# Fitting an antibody to FdhE, swap by swap

A lysine on a loop of FdhE, a formate dehydrogenase accessory protein from Bacillaceae, marks this site: it forms salt bridges with both the heavy chain (HC) and the light chain (LC) of an antibody Fv. Every complex described here is a computed model, and every outcome is predicted from those models rather than measured.

Target: MYPGAGCPACGEPVRLATLEEDGKKVIHCTRCLAQWNAKRLECAHCGNDDHKTILFLTIDGDAVSQIQVCEVCHGYIKIMDTRQYIEKPSAALLDVHSIHLDYVAQDNGYLAAAEKNDLH

Starting antibody: VH: EVQLLESGGGLVQPGGSLRLSCAASGFTFSNSNMSWVRQAPGKGLEWVSSILAIEDPTYYADSVKGRFTISRDNSKNTLYLQMNSLRAEDTAVYYCAREYENLSNKLIREFVWGQGTTVTVSS VL: QAVLTQPASLSASPGASASLTCTLRSGLSVGSYYIYWYQQKPGSPPQYLLRYYSDSVKQQGSGVPSRFSGSKDASANAGILLISGLQSEDEADYYCMIFHNDAEVFGGGTKLTVL

Predicted structure:
Amino acid sequence: MYPGAGCPACGEPVRLATLEEDGKKVIHCTRCLAQWNAKRLECAHCGNDDHKTILFLTIDGDAVSQIQVCEVCHGYIKIMDTRQYIEKPSAALLDVHSIHLDYVAQDNGYLAAAEKNDLH
Amino acid sequence: EVQLLESGGGLVQPGGSLRLSCAASGFTFSNSNMSWVRQAPGKGLEWVSSILAIEDPTYYADSVKGRFTISRDNSKNTLYLQMNSLRAEDTAVYYCAREYENLSNKLIREFVWGQGTTVTVSS
Amino acid sequence: QAVLTQPASLSASPGASASLTCTLRSGLSVGSYYIYWYQQKPGSPPQYLLRYYSDSVKQQGSGVPSRFSGSKDASANAGILLISGLQSEDEADYYCMIFHNDAEVFGGGTKLTVL
């Protein structure tokens, strides 16, 4: 079984990561705001680390955003380079303000993380 | 129009060295994963090496590991393959390939191949 | 055992269909991989045709006729390239490929003859 599916604290599906100092990828839970480090070339949903099957979409006119996609599970995660922000928004705000990236990912055939049935 | 143009092939003796180049145009080179694939005369396709767009990690087939080095110069839109300690079994047409294109809200997972450059290792 | 196995040759008549197989070795499941297909004519570089993961997750190469299609046969652990309505220009070598362990792994290729 693949470890690391969903937020380790609350189980919320992973949606968003930031690039921090030295290019570190930090995943943020958009529900409980937990944060954890992740490998740059690893799928946050299924743990796939076959690096040639981890691909990236970039967005014209948006130098701070990218979408990481997995060719094994077909999931994606939005990544924002917050090193370029003067004031860093919360993860929840970044997620809401980046909904157009979700449309881009899905238009390219990738799947939104299944939202777990939960008691939240 | 996407174009990949290989050069630097030639005749070389066993133990020699060559450096192949691949001039790229028509796509965002720095956002693309790139590969070298070779084909010996009358044989099938064999992957040689790749370099990824994200942080430039490199990968090699076991048959060339330690002898070949892939690199890229994004300012010149050029992919390189430095081939050292060449052997007769390295004789092949060497193709440059782009593995995918990340363009303007669209991921194009279409491989594009160059015309190839011929390397002959013979005494 | 080779990671991908393709028959060395296949013949079919104009107007018929050809079914080219790409079999993964035991220990690998075809259901876990995109199967990439390339066409190569004599004296030319390979050309990307398509890739297939499932009927809902697949991509056709630019300008590749719809008579080229991909599928999988799970019981045979194989990817399939189907070419319908065969034409003389379809005579070529066909290679399958998967990404596996940070590598690109090609099959040995199938020479298709259209008689």

Numbering runs sequentially along each chain. Antibody residues carry HC or LC, and all others belong to the target.

That lysine, Lys52, meets HC Glu99, HC Ser50 and LC Glu104. The third HC loop lies along Leu55 to Thr58, while the LC covers Glu71 to His74. Each design is made from, and compared with, the best so far, called the reference.

## LC tyrosine 53 to serine

What happens when LC Tyr53 shrinks to serine?

Prediction: The design scores far below the reference. The tyrosine, in the second LC loop, rests against His74 and hydrogen-bonds to the Val72 backbone. With serine, no reliable binding arrangement emerges. Serine keeps a hydroxyl but is probably too short to reach these partners.

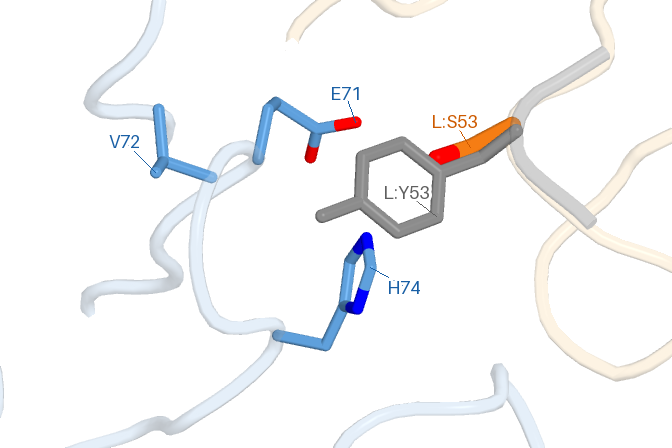
LC tyrosine 53 to serine near Glu71, Val72 and His74, with the old side chain gray, the new one orange and target residues blue. In every panel, a dashed line is a polar contact in that particular model; the description keeps to bonds found in a majority of the models.

## LC tyrosine 53 to glutamine, LC valine 57 to asparagine

How do two amides fare in this loop?

Prediction: They score below the reference. The tyrosine's contacts with Val72 and His74 are at stake, as is the valine's faint touch on His74. The new complex is too uncertain to show what replaces them, and neither swap can be blamed alone.

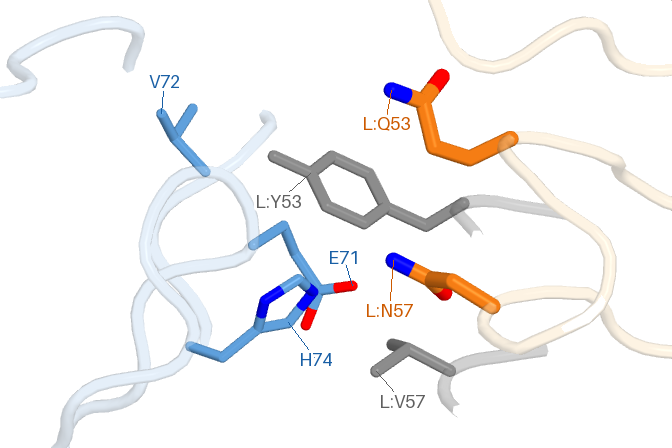
LC tyrosine 53 to glutamine and LC valine 57 to asparagine near Glu71, Val72 and His74.

## LC valine 57 to arginine

What does a long, positive side chain do at LC position 57?

Prediction: It scores above the reference and is carried forward. Where valine only grazes His74, arginine lies against it and hydrogen-bonds to the Gly109 backbone. Its length likely lets it cover the ring while delivering a donor to a more distant carbonyl.

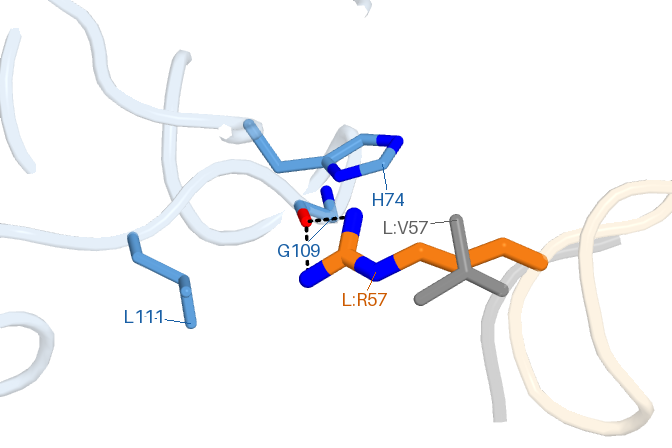
LC valine 57 to arginine near His74, Gly109 and Leu111.

## HC arginine 109 to valine, LC tyrosine 34 to arginine

What if an arginine leaves the third HC loop and another enters the first LC loop?

Prediction: This pair scores far below the reference. HC Arg109 forms a salt bridge with Glu71, leans on Leu55 and hydrogen-bonds to the Lys52 backbone. LC Tyr34 lies against Glu71 and His74, hydrogen-bonding to the latter. The variant cannot be placed with confidence, perhaps because both swaps disturb the surroundings of Glu71.

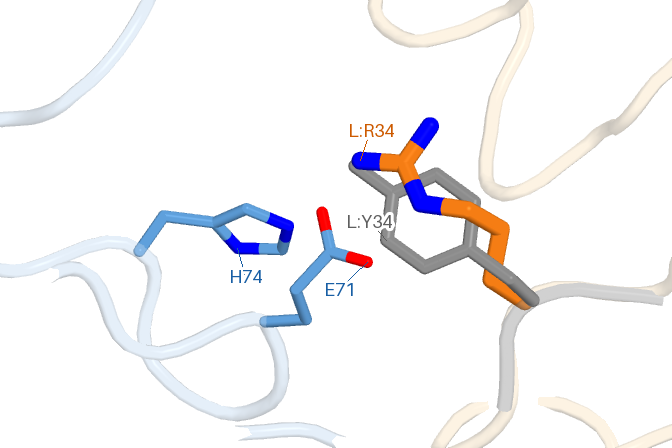
LC tyrosine 34 to arginine near Glu71 and His74, with the variant laid onto the reference's pose.

## LC arginine 57 to threonine

How does a short, polar residue compare with LC Arg57?

Prediction: Threonine scores below arginine, which stays. It touches Val72 and His74 but lacks the bond to Gly109, suggesting that reach matters. The antibody also shifts: LC Tyr34 gains contact with Thr53 and Val72, while HC Ser50 and HC Tyr59 lose their hydrogen bonds to Lys52 and His51, respectively.

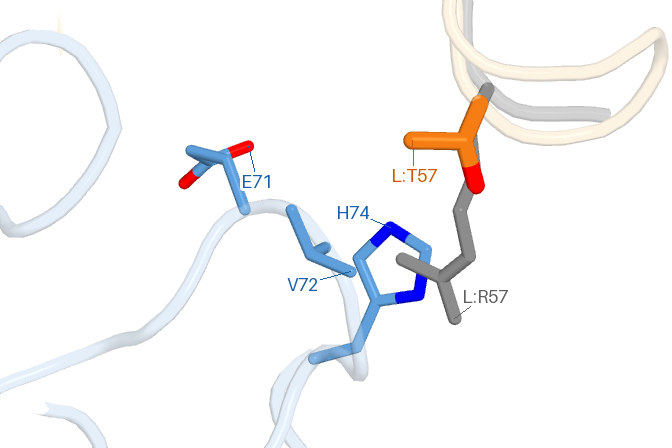
LC arginine 57 to threonine near Glu71, Val72 and His74, with the reference laid onto the new pose.

## LC tyrosine 34 to arginine, LC phenylalanine 99 to tyrosine

What comes of pairing LC Arg34 with an extra hydroxyl in the third LC loop?

Prediction: The result scores far below the reference. LC Tyr99 keeps the phenylalanine's contacts with Lys52 and Thr53. LC Arg34 touches Glu71 and bonds to its backbone but gives up His74, and LC Tyr53 loses its bond to Val72. Losing the His74 contact is a plausible cause, though the swaps are not separated.

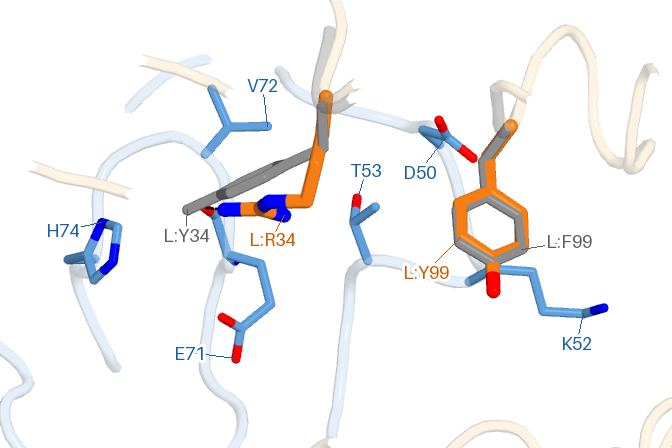
LC tyrosine 34 to arginine and LC phenylalanine 99 to tyrosine near Lys52, Thr53, Glu71 and His74, with the reference laid onto the new pose.

## HC isoleucine 54 to tryptophan, LC aspartate 102 to glycine

What if the second HC loop gains bulk while the third LC loop sheds a charge?

Prediction: Scoring above the reference, this design replaces it. HC Trp54 keeps the isoleucine's contact with Phe56 but not with Arg40. LC Asp102 contacts His51 but sits near the similarly negative Asp50, whereas glycine bonds to both through its backbone. Elsewhere, HC Trp47 meets Lys52 and HC Tyr59 loses its bond to His51. Relief of charge repulsion may explain the gain, but the credit belongs to the pair.

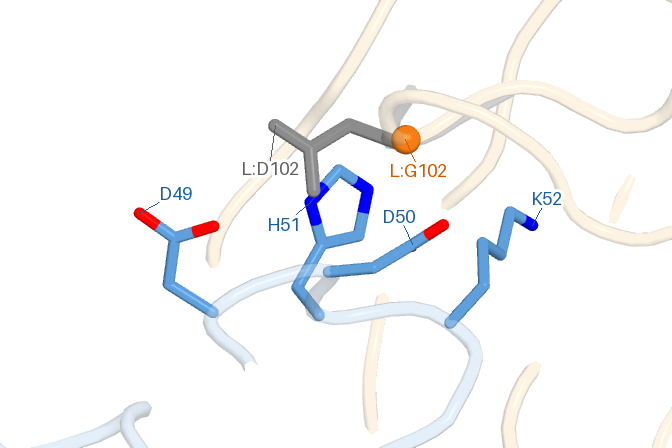
LC aspartate 102 to glycine near Asp49, Asp50, His51 and Lys52.

## LC phenylalanine 99 to tryptophan

How does a larger ring fare at LC position 99?

Prediction: It scores far below the reference. Phenylalanine sits against Lys52 and Thr53. Tryptophan instead meets Asp49, Asp50 and His51, bonding to the Asp49 backbone. The antibody moves, and although HC Glu99 gains contacts, HC Trp47 and HC Ser50 let go of Lys52. The ring seems too large for the original space.

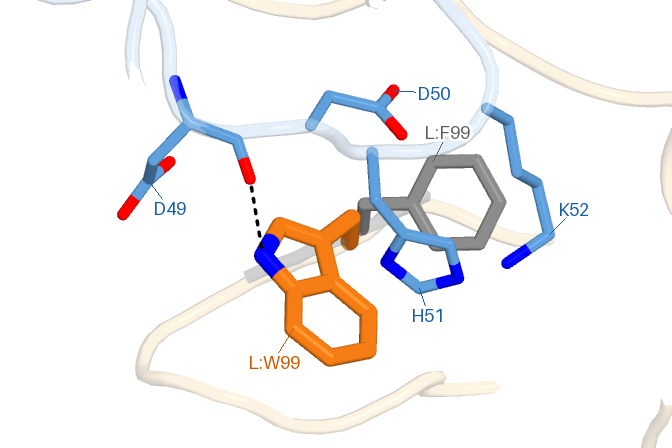
LC phenylalanine 99 to tryptophan near Asp49, Asp50, His51 and Lys52, with the reference laid onto the new pose.

## HC tryptophan 54 to isoleucine, HC proline 57 to asparagine

What follows when isoleucine returns and a nearby proline becomes asparagine?

Prediction: The design scores above the reference, and both swaps are kept. HC Ile54 regains Arg40 while holding Phe56. The proline has no consistent target contact, and HC Asn57 only brushes Leu41. Restored packing or a freer loop backbone could each contribute.

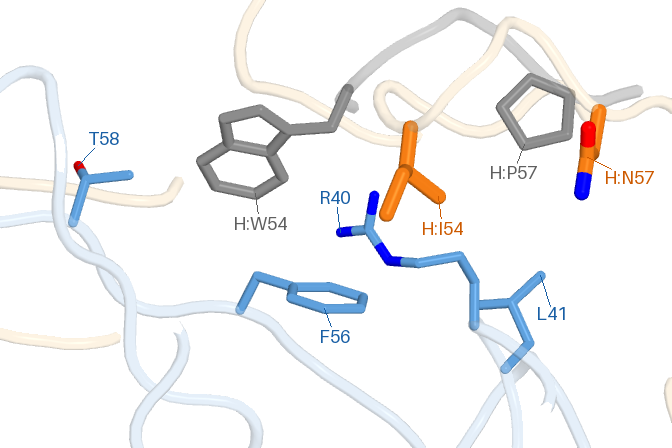
HC tryptophan 54 to isoleucine and HC proline 57 to asparagine near Arg40, Leu41, Phe56 and Thr58.

## HC tyrosine 59 to valine, HC asparagine 105 to alanine

What do smaller, nonpolar residues do at these HC loop positions?

Prediction: Together they score far below the reference. HC Tyr59 rests on His51, while HC Asn105 touches Val104 and bonds through its backbone to Thr58 and Asn108. The variant yields no dependable complex. Alanine could in principle keep backbone bonds, so lost packing or altered loop shape may be responsible.

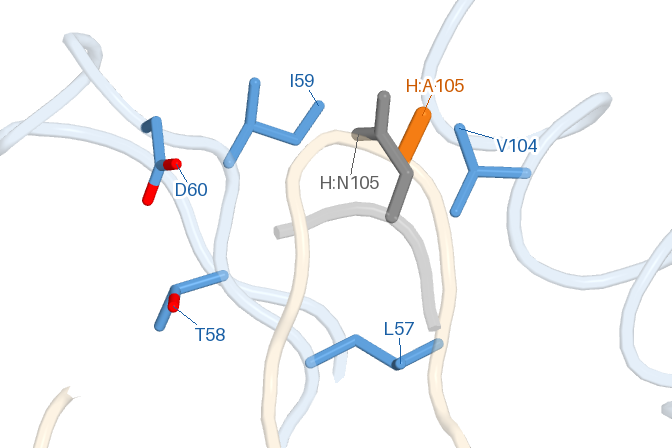
HC asparagine 105 to alanine near Leu57, Thr58, Ile59, Asp60 and Val104.

## HC leucine 103 to lysine

Does a charge at this spot in the third HC loop matter?

Prediction: The design scores about level with the reference, which stays. Leucine only skims Leu57 and Thr58, and lysine finds no lasting partner. HC Asn102 loses its bond to the Phe56 backbone, yet HC position 103 itself appears peripheral.

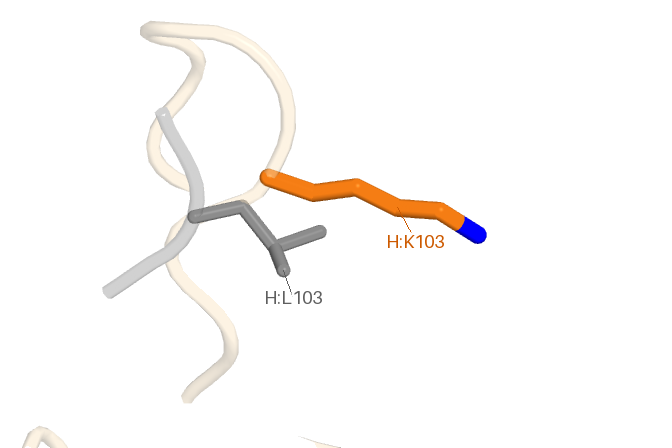
HC leucine 103 to lysine, with no target residue close enough to draw.

## HC leucine 107 to methionine, LC tyrosine 53 to arginine

What happens with a long, flexible side chain at each position?

Prediction: The pair scores roughly even with the reference and is not kept. HC Met107 retains Leu55, Leu57 and the backbone bond to Asn108, trading Tyr110 for Phe56 and Val69. LC Arg53 still covers His74 and adds bonds to the Glu71 and Val72 backbones, while HC Asn102 loses its bond to the Thr58 backbone. Both replacements may be large enough to fill the old roles, though opposing effects could also cancel.

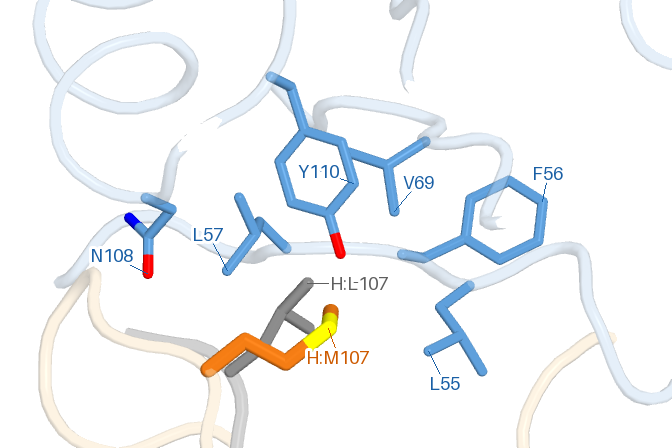
HC leucine 107 to methionine near Leu55, Phe56, Leu57, Val69, Asn108 and Tyr110.

## HC asparagine 57 to lysine

How does lysine compare with HC Asn57?

Prediction: It scores about the same, so asparagine remains. The longer side chain turns a glancing touch on Leu41 into closer packing, but that added contact brings no clear benefit.

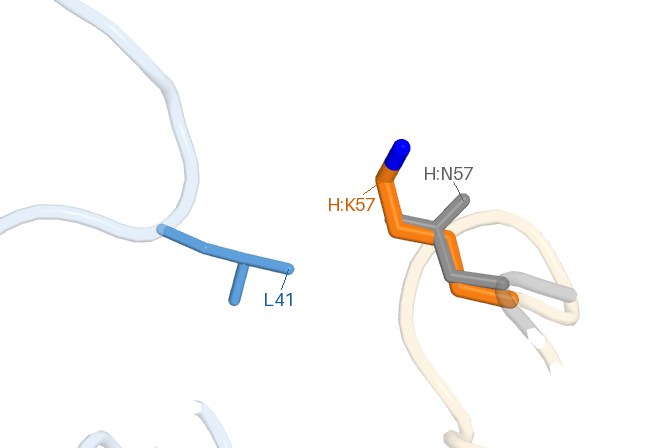
HC asparagine 57 to lysine near Leu41.

## LC tyrosine 34 to lysine

What does lysine do in place of LC Tyr34?

Prediction: This design scores far below the reference. Tyrosine lies against Glu71 and His74 and hydrogen-bonds to the histidine, whereas the lysine variant has no trustworthy pose. A positive charge near Glu71 apparently cannot replace the ring and hydroxyl, which also fits both LC Arg34 designs.

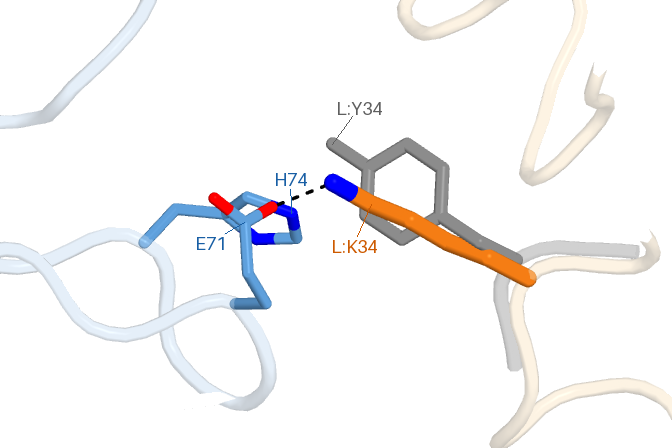
LC tyrosine 34 to lysine near Glu71 and His74.

## What FdhE wants from a binder

The best design combines LC valine 57 to arginine, LC aspartate 102 to glycine and HC proline 57 to asparagine. It scores far above the start, with a confidently modelled interface.

Final antibody: VH: EVQLLESGGGLVQPGGSLRLSCAASGFTFSNSNMSWVRQAPGKGLEWVSSILAIEDNTYYADSVKGRFTISRDNSKNTLYLQMNSLRAEDTAVYYCAREYENLSNKLIREFVWGQGTTVTVSS VL: QAVLTQPASLSASPGASASLTCTLRSGLSVGSYYIYWYQQKPGSPPQYLLRYYSDSRKQQGSGVPSRFSGSKDASANAGILLISGLQSEDEADYYCMIFHNGAEVFGGGTKLTVL

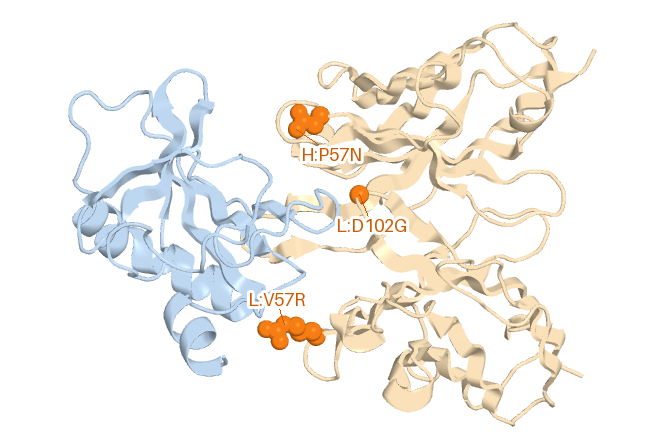
The final complex, with the target pale blue, the antibody pale orange and side chains that differ from the start as orange spheres.

Around Lys52, the predictions favor the acids HC Glu99 and LC Glu104, the hydroxyl of HC Ser50, and the rings of HC Trp47 and LC Phe99. Of these, only LC Phe99 is varied, and tryptophan is best avoided there. Beside Asp50, paired swaps suggest glycine over an acid.

Around Glu71 and His74, they favor LC Tyr34 over a positive residue, a large side chain at LC position 53, and the reach of LC Arg57 toward Gly109. HC Arg109 and LC Arg51 supply the salt bridges to Glu71. Short side chains at LC positions 53 and 57 score lower.

Along Leu55 to Thr58, the favored models keep a hydrophobic residue at HC position 107 and hydrogen bonds from HC Asn102 and HC Asn105 to the target backbone. HC Ile54 covers Phe56, and HC Tyr59 covers nearby His51. The predictions argue against trimming HC Tyr59 and HC Asn105 together, while HC positions 57 and 103 accept lysine with little change.